# Reshaping a nanobody against D-aminoacyl-tRNA deacylase

Target, D-aminoacyl-tRNA deacylase: MKAVVTRVRSASVVVDDSVVGSIPDSDVGGLLVLIGVATGDTSATARAMAEKLARLRIFEGSTADGRPTEVSALDVDAPMLVVSQFTLMGDTSHGRRPSWSAAAKPAEAEPIFNACVEELRDRGLSVDTGVFGAYMAVESVNDGPFTVLVDIPSGDRS

Starting nanobody (VHH): QVQLVESGGGSVQAGGSLRLSCAASGYIYSINSVAWFRQAPGKGDERVAVILIKEGILNYADSVKGRFTISQDNAKNTVYLQMNSLKPEDTALYYCASKYISEGGKPTYNWGQGTQVTVSS

A model of the two together, with the target as the first chain:
């Protein structure tokens, strides 16, 4: 399972001219999370991804003596917008045409994607999503240069 | 089961200072964080400061950075909010909340009733 995690001031997913999920513009902002489900991913893979996403320390914090440090989305109750994007599993190592063979088919991917979202919600995060399998327009405003790749290998254990 | 009691609110002129206290009692052994919130008239709730109890790591809203300081006294089970250079815009009901996260479980929140802060120009 792969994720692209961006710290954003705001984000939205639009389907058929309607906003179906969002992170409203705020001082805290949130995380836009694009998720690709791989063949062989399990609910254990999804839970491991959710743990990583919840505790990823890329929000601003400080020590008691004023030194810069970082806190997680879980620490500051930052909202997430989590969007299925199978094309993250694209193999670009050969030729100019990406190979999608590492991506789980929609029927396998959707339950695993949903397990990741539910695990994040069970940890107390506010999580919006797109519509799985829909043609989505994703809009966002980056909050600085914080884009991080997370890779949880298939068959990885909790 | 955790009980939170705020104190230290009151009226002050702009540029003044106040110190709020959030005293915790009851089953407090597993509190992960304490946050200060405020609700101004006609506005939604705003989280102004957070302290991670075990790590002592702090977070502030941009609107209060450099003016407010969150701190803890673990011997007294109390979290403080030192508010300096107060502005009329800081007028609100201030309340604290504790967050507890069990192993693998959902977080549990406990809320205080709040203390009023009024800043006159």
């Amino acid at each position: 399972m792969k994720a692209v995690v961006t710290r954003v001031r705001s984000a939205s997913v639009v389907v058929d001219d309607s906003v179906v999920g969002s992170i409203p513009d705020s001082d805290v902002g949130g995380l836009l999370v694009l998720i690709g489900v791989a063949t062989g991913d399990t609910s254990a893979t999804a839970r491991a991804m959710a743990e990583k996403l919840a505790r990823l320390r890329i929000f601003e914090g400080s020590t008691a003596d004023g030194r810069p440090t970082e806190v997680s989305a879980l620490d500051v109750d930052a909202p997430m917008l989590v969007v299925s994007q199978f094309t993250l599993m694209g193999d670009t190592s050969h030729g100019r045409r990406p190979s999608w063979s590492a991506a789980a088919k929609p029927a396998e991917a959707e339950p695993i994607f949903n397990a990741c979202v539910e695990e994040l919600r069970d940890r107390g995060l506010s999580v919006d999503t797109g519509v799985f399998g829909a043609y989505m327009a994703v809009e966002s405003v980056n909050d600085g240069p914080f884009t991080v790749l997370v890779d949880i290998p298939s068959g990885d254990r909790s | 089961q955790v009980q939170l009691v705020e104190s230290g609110g009151g009226s002050v002129q702009a540029g003044g200072s106040l110190r709020l206290s959030c005293a915790a009692s009851g089953y407090i052994y597993s509190i992960n964080s304490v946050a200060w919130f405020r609700q101004a008239p006609g506005k939604g709730d705003e989280r102004v400061a957070v302290i991670l109890i075990k790590e002592g790591i702090l977070n502030y809203a941009d609107s209060v950075k450099g003016r407010f300081t969150i701190s803890q006294d673990n011997a007294k089970n109390t979290v403080y909010l030192q508010m300096n250079s107060l502005k009329p815009e800081d007028t609100a009901l201030y309340y604290c909340a504790s967050k507890y996260i069990s192993e693998g479980g959902k977080p549990t929140y406990n809320w205080g009733q709040g203390t009023q802060v009024t800043v006159s120009s």

The site centers on target residues L74 to D77, where hydrophobic and acidic side chains alternate. The binder's CDR2 loop lies along the target strand around E60 and S62, while CDR3 reaches target R123 and G124. Numbering is sequential along each chain, with no antibody scheme.

All structures and binding effects here are computed, not measured. Each variant is compared with its parent, the best design so far.

## Variant 1

Binder L58 shares a backbone hydrogen bond with target S62, and binder Y109 hydrogen-bonds to target D77. What do L58A and Y109F do?

Prediction: The effect is strongly negative, and no reliable pose emerges. Losing leucine's bulk or tyrosine's hydroxyl could be responsible. The parent stays.

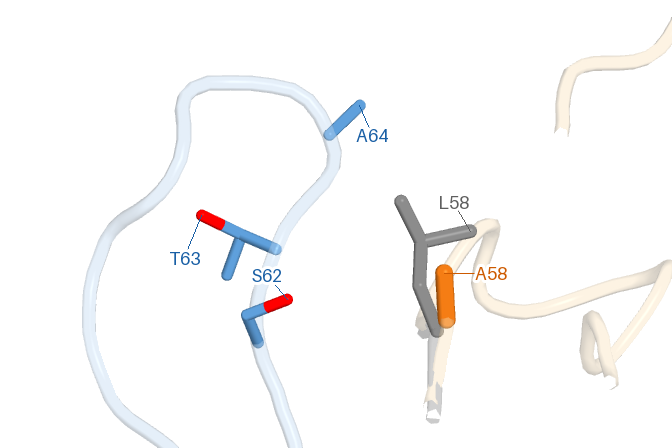
L58A is overlaid on the parent's pose near target S62, T63 and A64, with the old side chain gray, the new orange and target residues blue. Throughout, dashed lines are the polar contacts of just the one model drawn; the discussion ignores those that don't recur across predictions.

## Variant 2

Binder L58 pairs with target S62, binder I101 rests against target L74, and binder G104 has no steady partner. How do L58A, I101L and G104S fare?

Prediction: They have a large negative effect, leaving the complex uncertain. The recurrence of L58A casts suspicion on it: alanine can still form a backbone bond, but may support the loop less well.

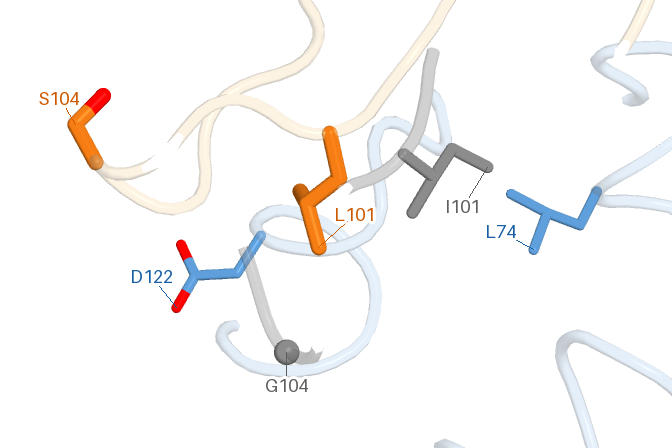
I101L and G104S are overlaid on the parent's pose beside target L74 and D122.

## Variant 3

In CDR2, L52 packs against target D75, while G56 grazes target S62, T63 and A64. What follows from L52V and G56D?

Prediction: The result is sharply negative, with no dependable pose. Valine's shorter reach may cost packing, though the aspartate's role cannot be separated here.

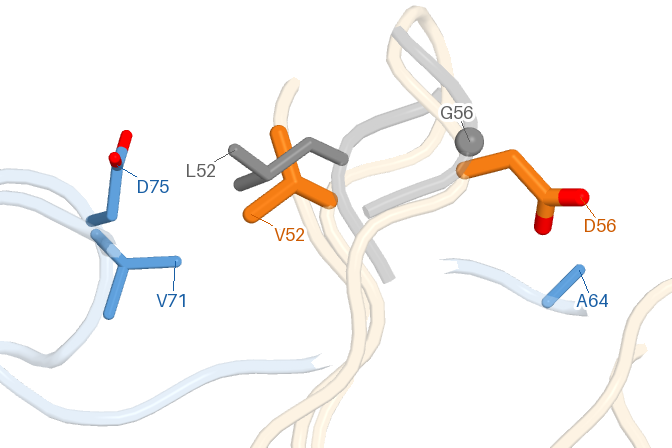
G56D and L52V appear with target A64, V71 and D75.

## Variant 4

Binder K99 bonds to the target's L74 backbone and forms a salt bridge with its D77. Binder L58 pairs with target S62, and binder K106 brushes target D122. What about L58K, K99H and K106N?

Prediction: A strongly negative effect follows, and the binder's placement is unclear. Histidine is shorter than lysine and mostly neutral, so a lost salt bridge is one plausible cause.

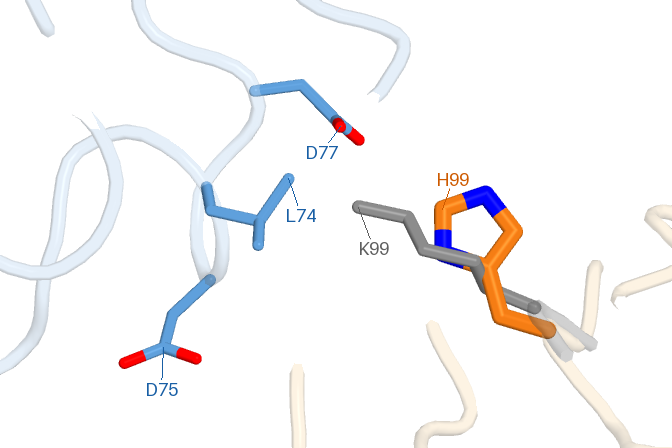
K99H is superimposed on the parent's pose near target L74, D75 and D77.

## Variant 5

Binder N59 bonds to the target's E60 backbone and packs against its V76, while binder L52 and L58 meet target D75 and S62. How does the design respond to L52I, L58F and N59M?

Prediction: The effect is heavily negative, with no trustworthy complex. Methionine lacks asparagine's hydrogen-bonding amide, and the other new shapes may fit poorly despite remaining hydrophobic.

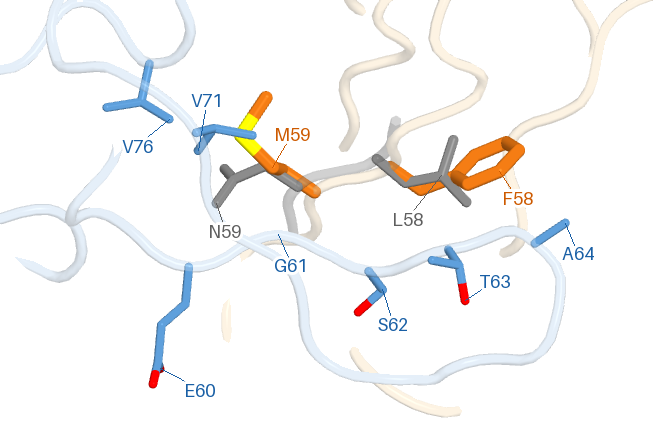
L58F and N59M are shown with target E60 to A64, V71 and V76.

## Variant 6

Binder L52 leans on target D75, and binder G104 makes no lasting contact. What happens with L52V and G104S?

Prediction: This pair is strongly negative and yields no settled pose. It shares L52V with variant 3, suggesting that leucine's shape matters.

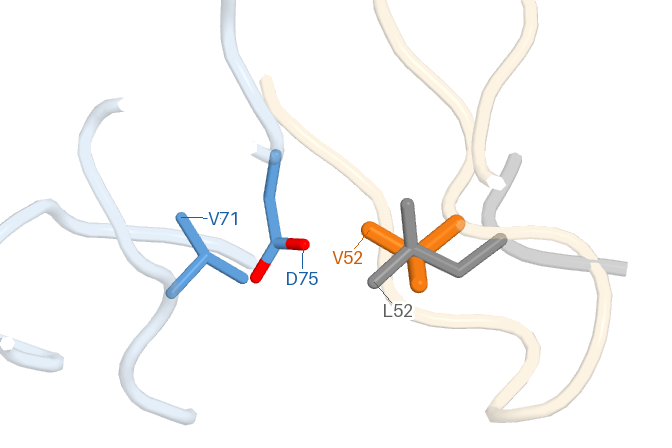
L52V is drawn beside target V71 and D75.

## Variant 7

Binder G105 skims target D122, while binder L52 contacts target D75. What do L52V and G105S bring?

Prediction: The effect is again large and negative, without a reliable pose. Valine branches close to the backbone and reaches less far, which could explain the same result with different companion mutations.

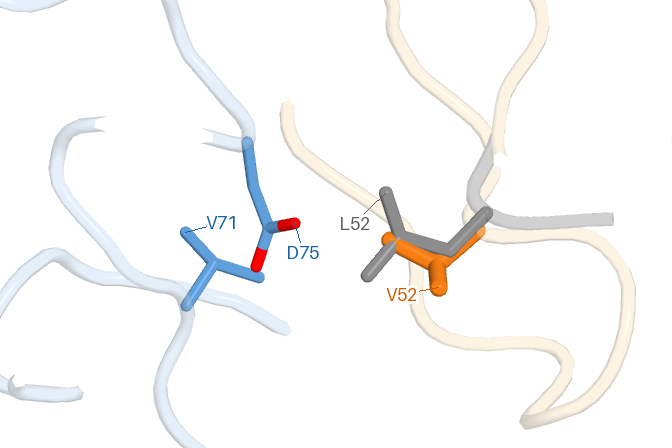
Target V71 and D75 accompany L52V.

## Variant 8

N32 in CDR1 has no steady target contact, and I101 in CDR3 packs against target L74. What comes of N32H and I101L?

Prediction: The effect is positive, and this variant becomes the parent. Binder H32 hydrogen-bonds to target D75, while binder L101 only grazes target L74. Histidine's longer reach to the carboxylate may explain the gain, though neither mutation is tested alone.

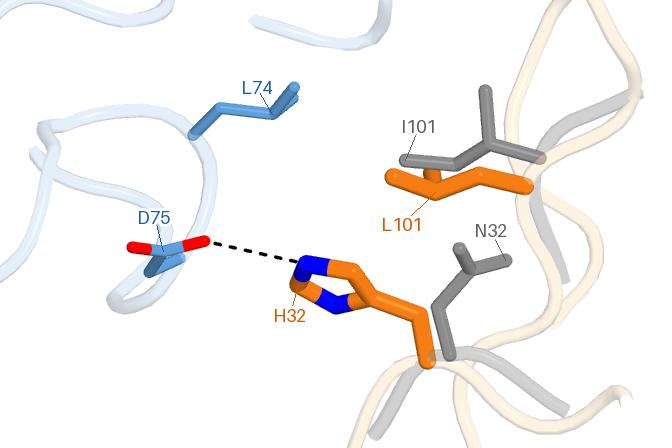
I101L and N32H appear with target L74 and D75.

## Variant 9

Binder S33 lacks a regular partner, whereas binder N59 engages the target's E60 backbone and V76. How do S33P and N59Y perform?

Prediction: Their effect is strongly negative, and the pose is unresolved. Proline may distort CDR1, or tyrosine may be too bulky for asparagine's place.

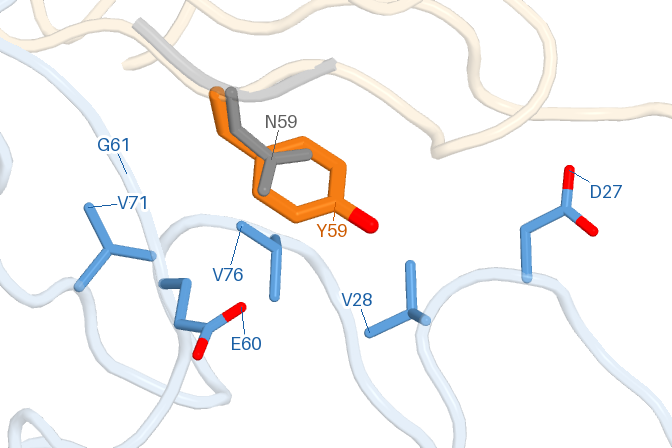
N59Y is shown among target D27, V28, E60, G61, V71 and V76.

## Variant 10

Binder Y29 has no stable contact, and binder Y109 bonds to target D77. What results from Y29D and Y109F?

Prediction: The effect is negative. Binder D29 remains unengaged, F109 merely brushes target D77 and G124, and binder L58 loses its packing against target T63. Removing the hydroxyl that served the carboxylate is a likely cause, although Y29D may contribute.

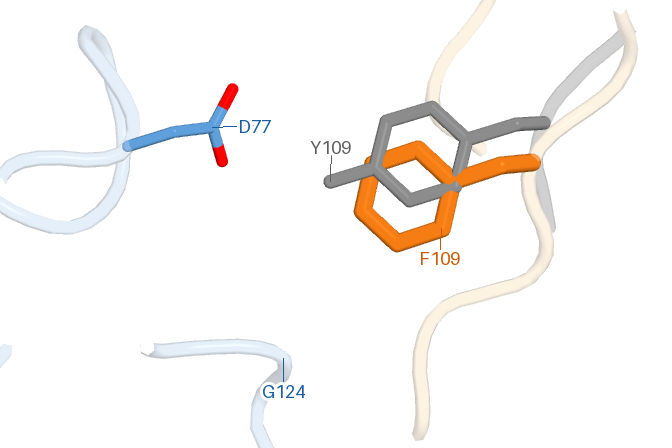
Y109F is drawn with target D77 and G124.

## Variant 11

Binder I57 packs against target T69, binder L58 contacts target S62 and T63, and binder S30 has no steady partner. What do S30N, I57V and L58A change?

Prediction: A large negative effect results, with no credible pose. Trimming neighboring hydrophobic side chains may leave CDR2 poorly supported against the target strands.

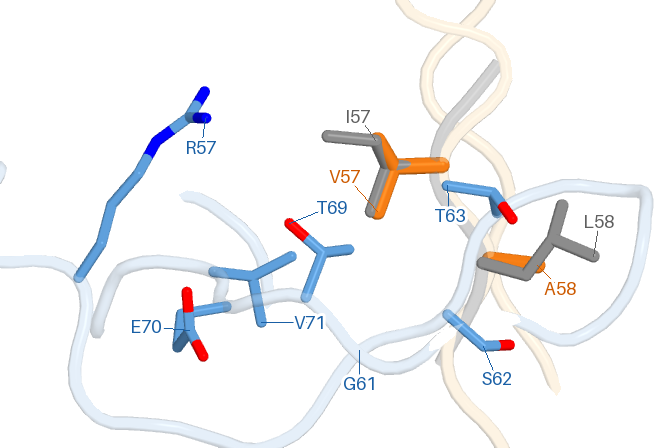
I57V and L58A are overlaid on the parent's pose near target residues including S62, T63 and T69.

## Variant 12

Binder L52 packs against target D75, binder Y109 bonds to target D77, and binder G104 has no consistent contact. What if L52V, G104S and Y109F are combined?

Prediction: The combination is strongly negative, leaving placement uncertain. L52V and Y109F both feature in earlier losses, so weakened packing and a missing hydrogen bond may add up.

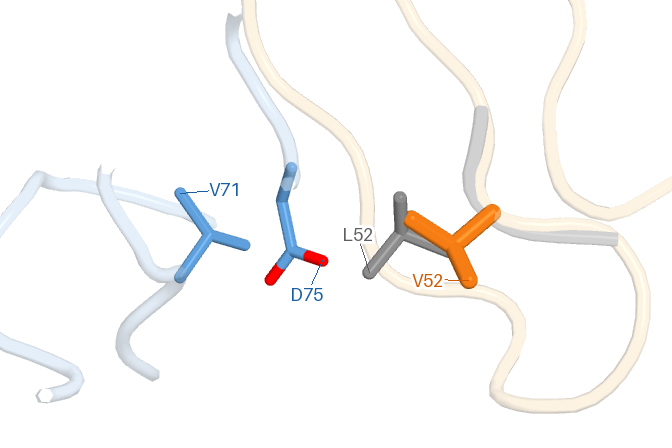
L52V is superimposed on the parent's pose beside target V71 and D75.

## Variant 13

Binder E55 forms a salt bridge with target R57, and binder L58 meets target S62 and T63. Where do E55F and L58K lead?

Prediction: The effect is steeply negative, and no dependable complex forms in the model. Phenylalanine cannot balance the arginine's charge, and adding lysine to the same loop may compound that.

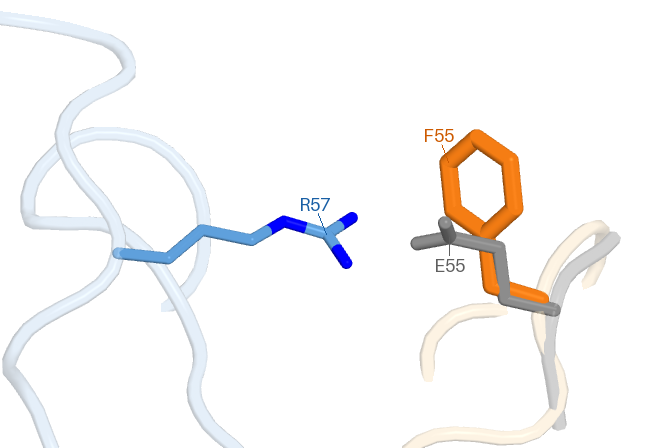
E55F is placed on the parent's pose next to target R57.

## Variant 14

Binder G56 lightly touches target S62 to A64, binder G104 lacks a steady contact, and binder P107 rests on target R123 and G124. How do G56D, G104S and P107A fare?

Prediction: Together they have a positive effect, and all are carried forward. Binder D56 still only grazes the strand, S104 brushes target R123, and A107 packs against that arginine while sharing a backbone hydrogen bond with target D122. Binder R47 also gains a salt bridge to target D77. Replacing proline frees a backbone NH, a plausible but unisolated source of the gain.

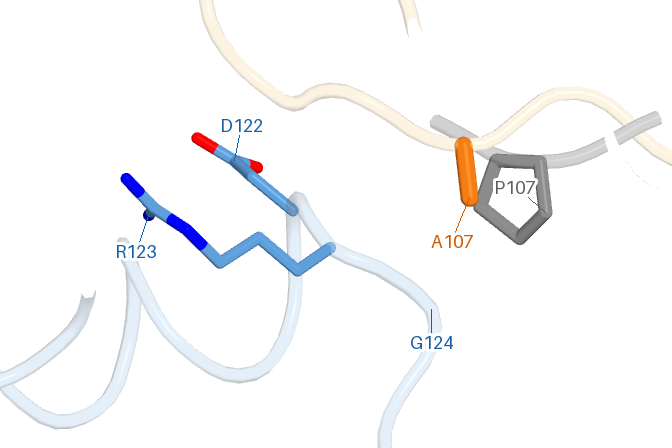
P107A appears with target D122, R123 and G124.

## Variant 15

Binder L52 contacts target D75, while binder L58 bonds to target S62 and packs against target T63 and A64. What do L52V and L58A do in this parent?

Prediction: Their effect is strongly negative, with no reliable pose. The contacts gained elsewhere apparently cannot compensate for shortening both leucines.

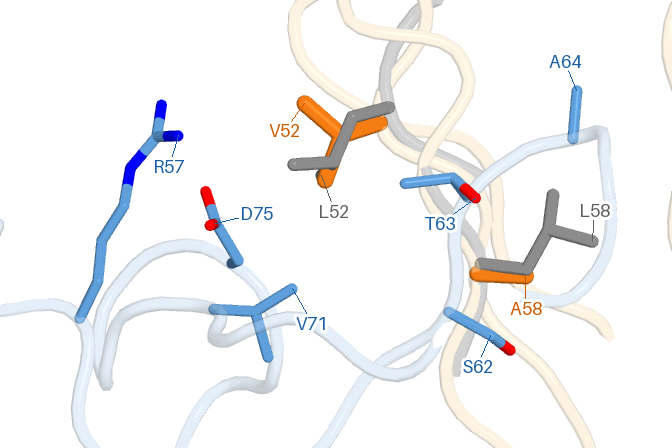
L58A and L52V are shown with target R57, S62 to A64, V71 and D75.

## Variant 16

Neither S33 in CDR1 nor Y100 in CDR3 contacts the target steadily. What happens with S33T and Y100S?

Prediction: The effect is strongly positive, and both mutations are kept. Binder T33 packs against target D75, while S100 remains without a steady partner. Binder L52 gains packing against target V71, L101 against target L74, and K99 bonds to the target's R123 backbone. Threonine's extra methyl may fill a gap, and removing the tyrosine ring may let CDR3 settle, but their shares are unknown.

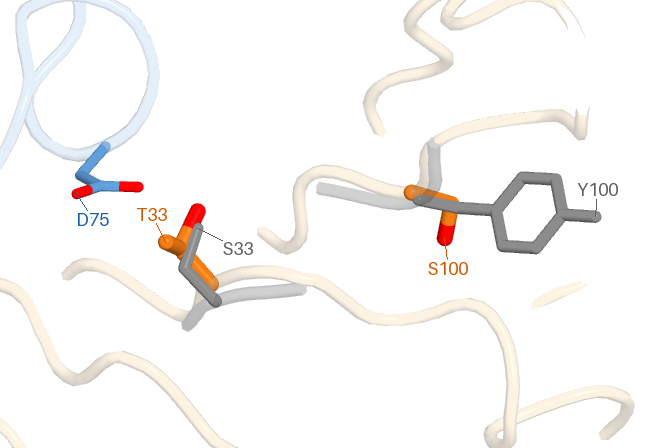
S33T and Y100S are drawn with target D75.

## What does this target want from a binder?

Variant 16 is the best design, predicted to be far better than the start. It carries N32H, S33T, G56D, Y100S, I101L, G104S and P107A.

Final nanobody: QVQLVESGGGSVQAGGSLRLSCAASGYIYSIHTVAWFRQAPGKGDERVAVILIKEDILNYADSVKGRFTISQDNAKNTVYLQMNSLKPEDTALYYCASKSLSESGKATYNWGQGTQVTVSS

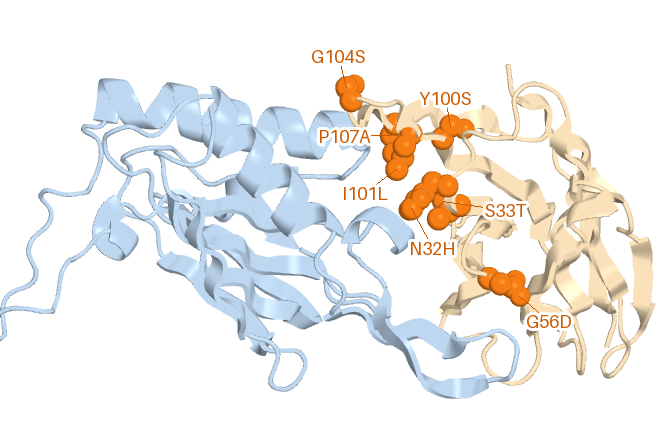
The final complex shows the target in pale blue, the binder in pale orange and the mutated side chains as orange spheres.

The predictions favor surrounding target L74 to D77 with hydrogen-bond donors, positive charge and close packing. Binder H32 bonds to target D75, with T33 and L52 packed against it. Target D77 takes a long cation, binder K99, and a hydroxyl-bearing ring, binder Y109. Binder L101 covers target L74, and framework R47 holds target V76.

Along the target strands, they favor hydrophobic binder I57 and L58 beside the small amide of N59. Complementary charges flank these, with binder E55 facing target R57 and binder K65 facing target E60. In CDR3, A107 offers a free backbone NH toward target D122, and S104 makes a backbone-mediated bond with the target's own R47.

The predictions disfavor replacing binder L52, L58 or N59, removing the charge of E55 or K99, and dropping the Y109 hydroxyl. Every variant combines mutations, so these remain inferences, best supported for the repeatedly changed leucines. G56D, I101L and G104S each appear in both losses and gains, showing that a poor combination need not rule out each of its parts.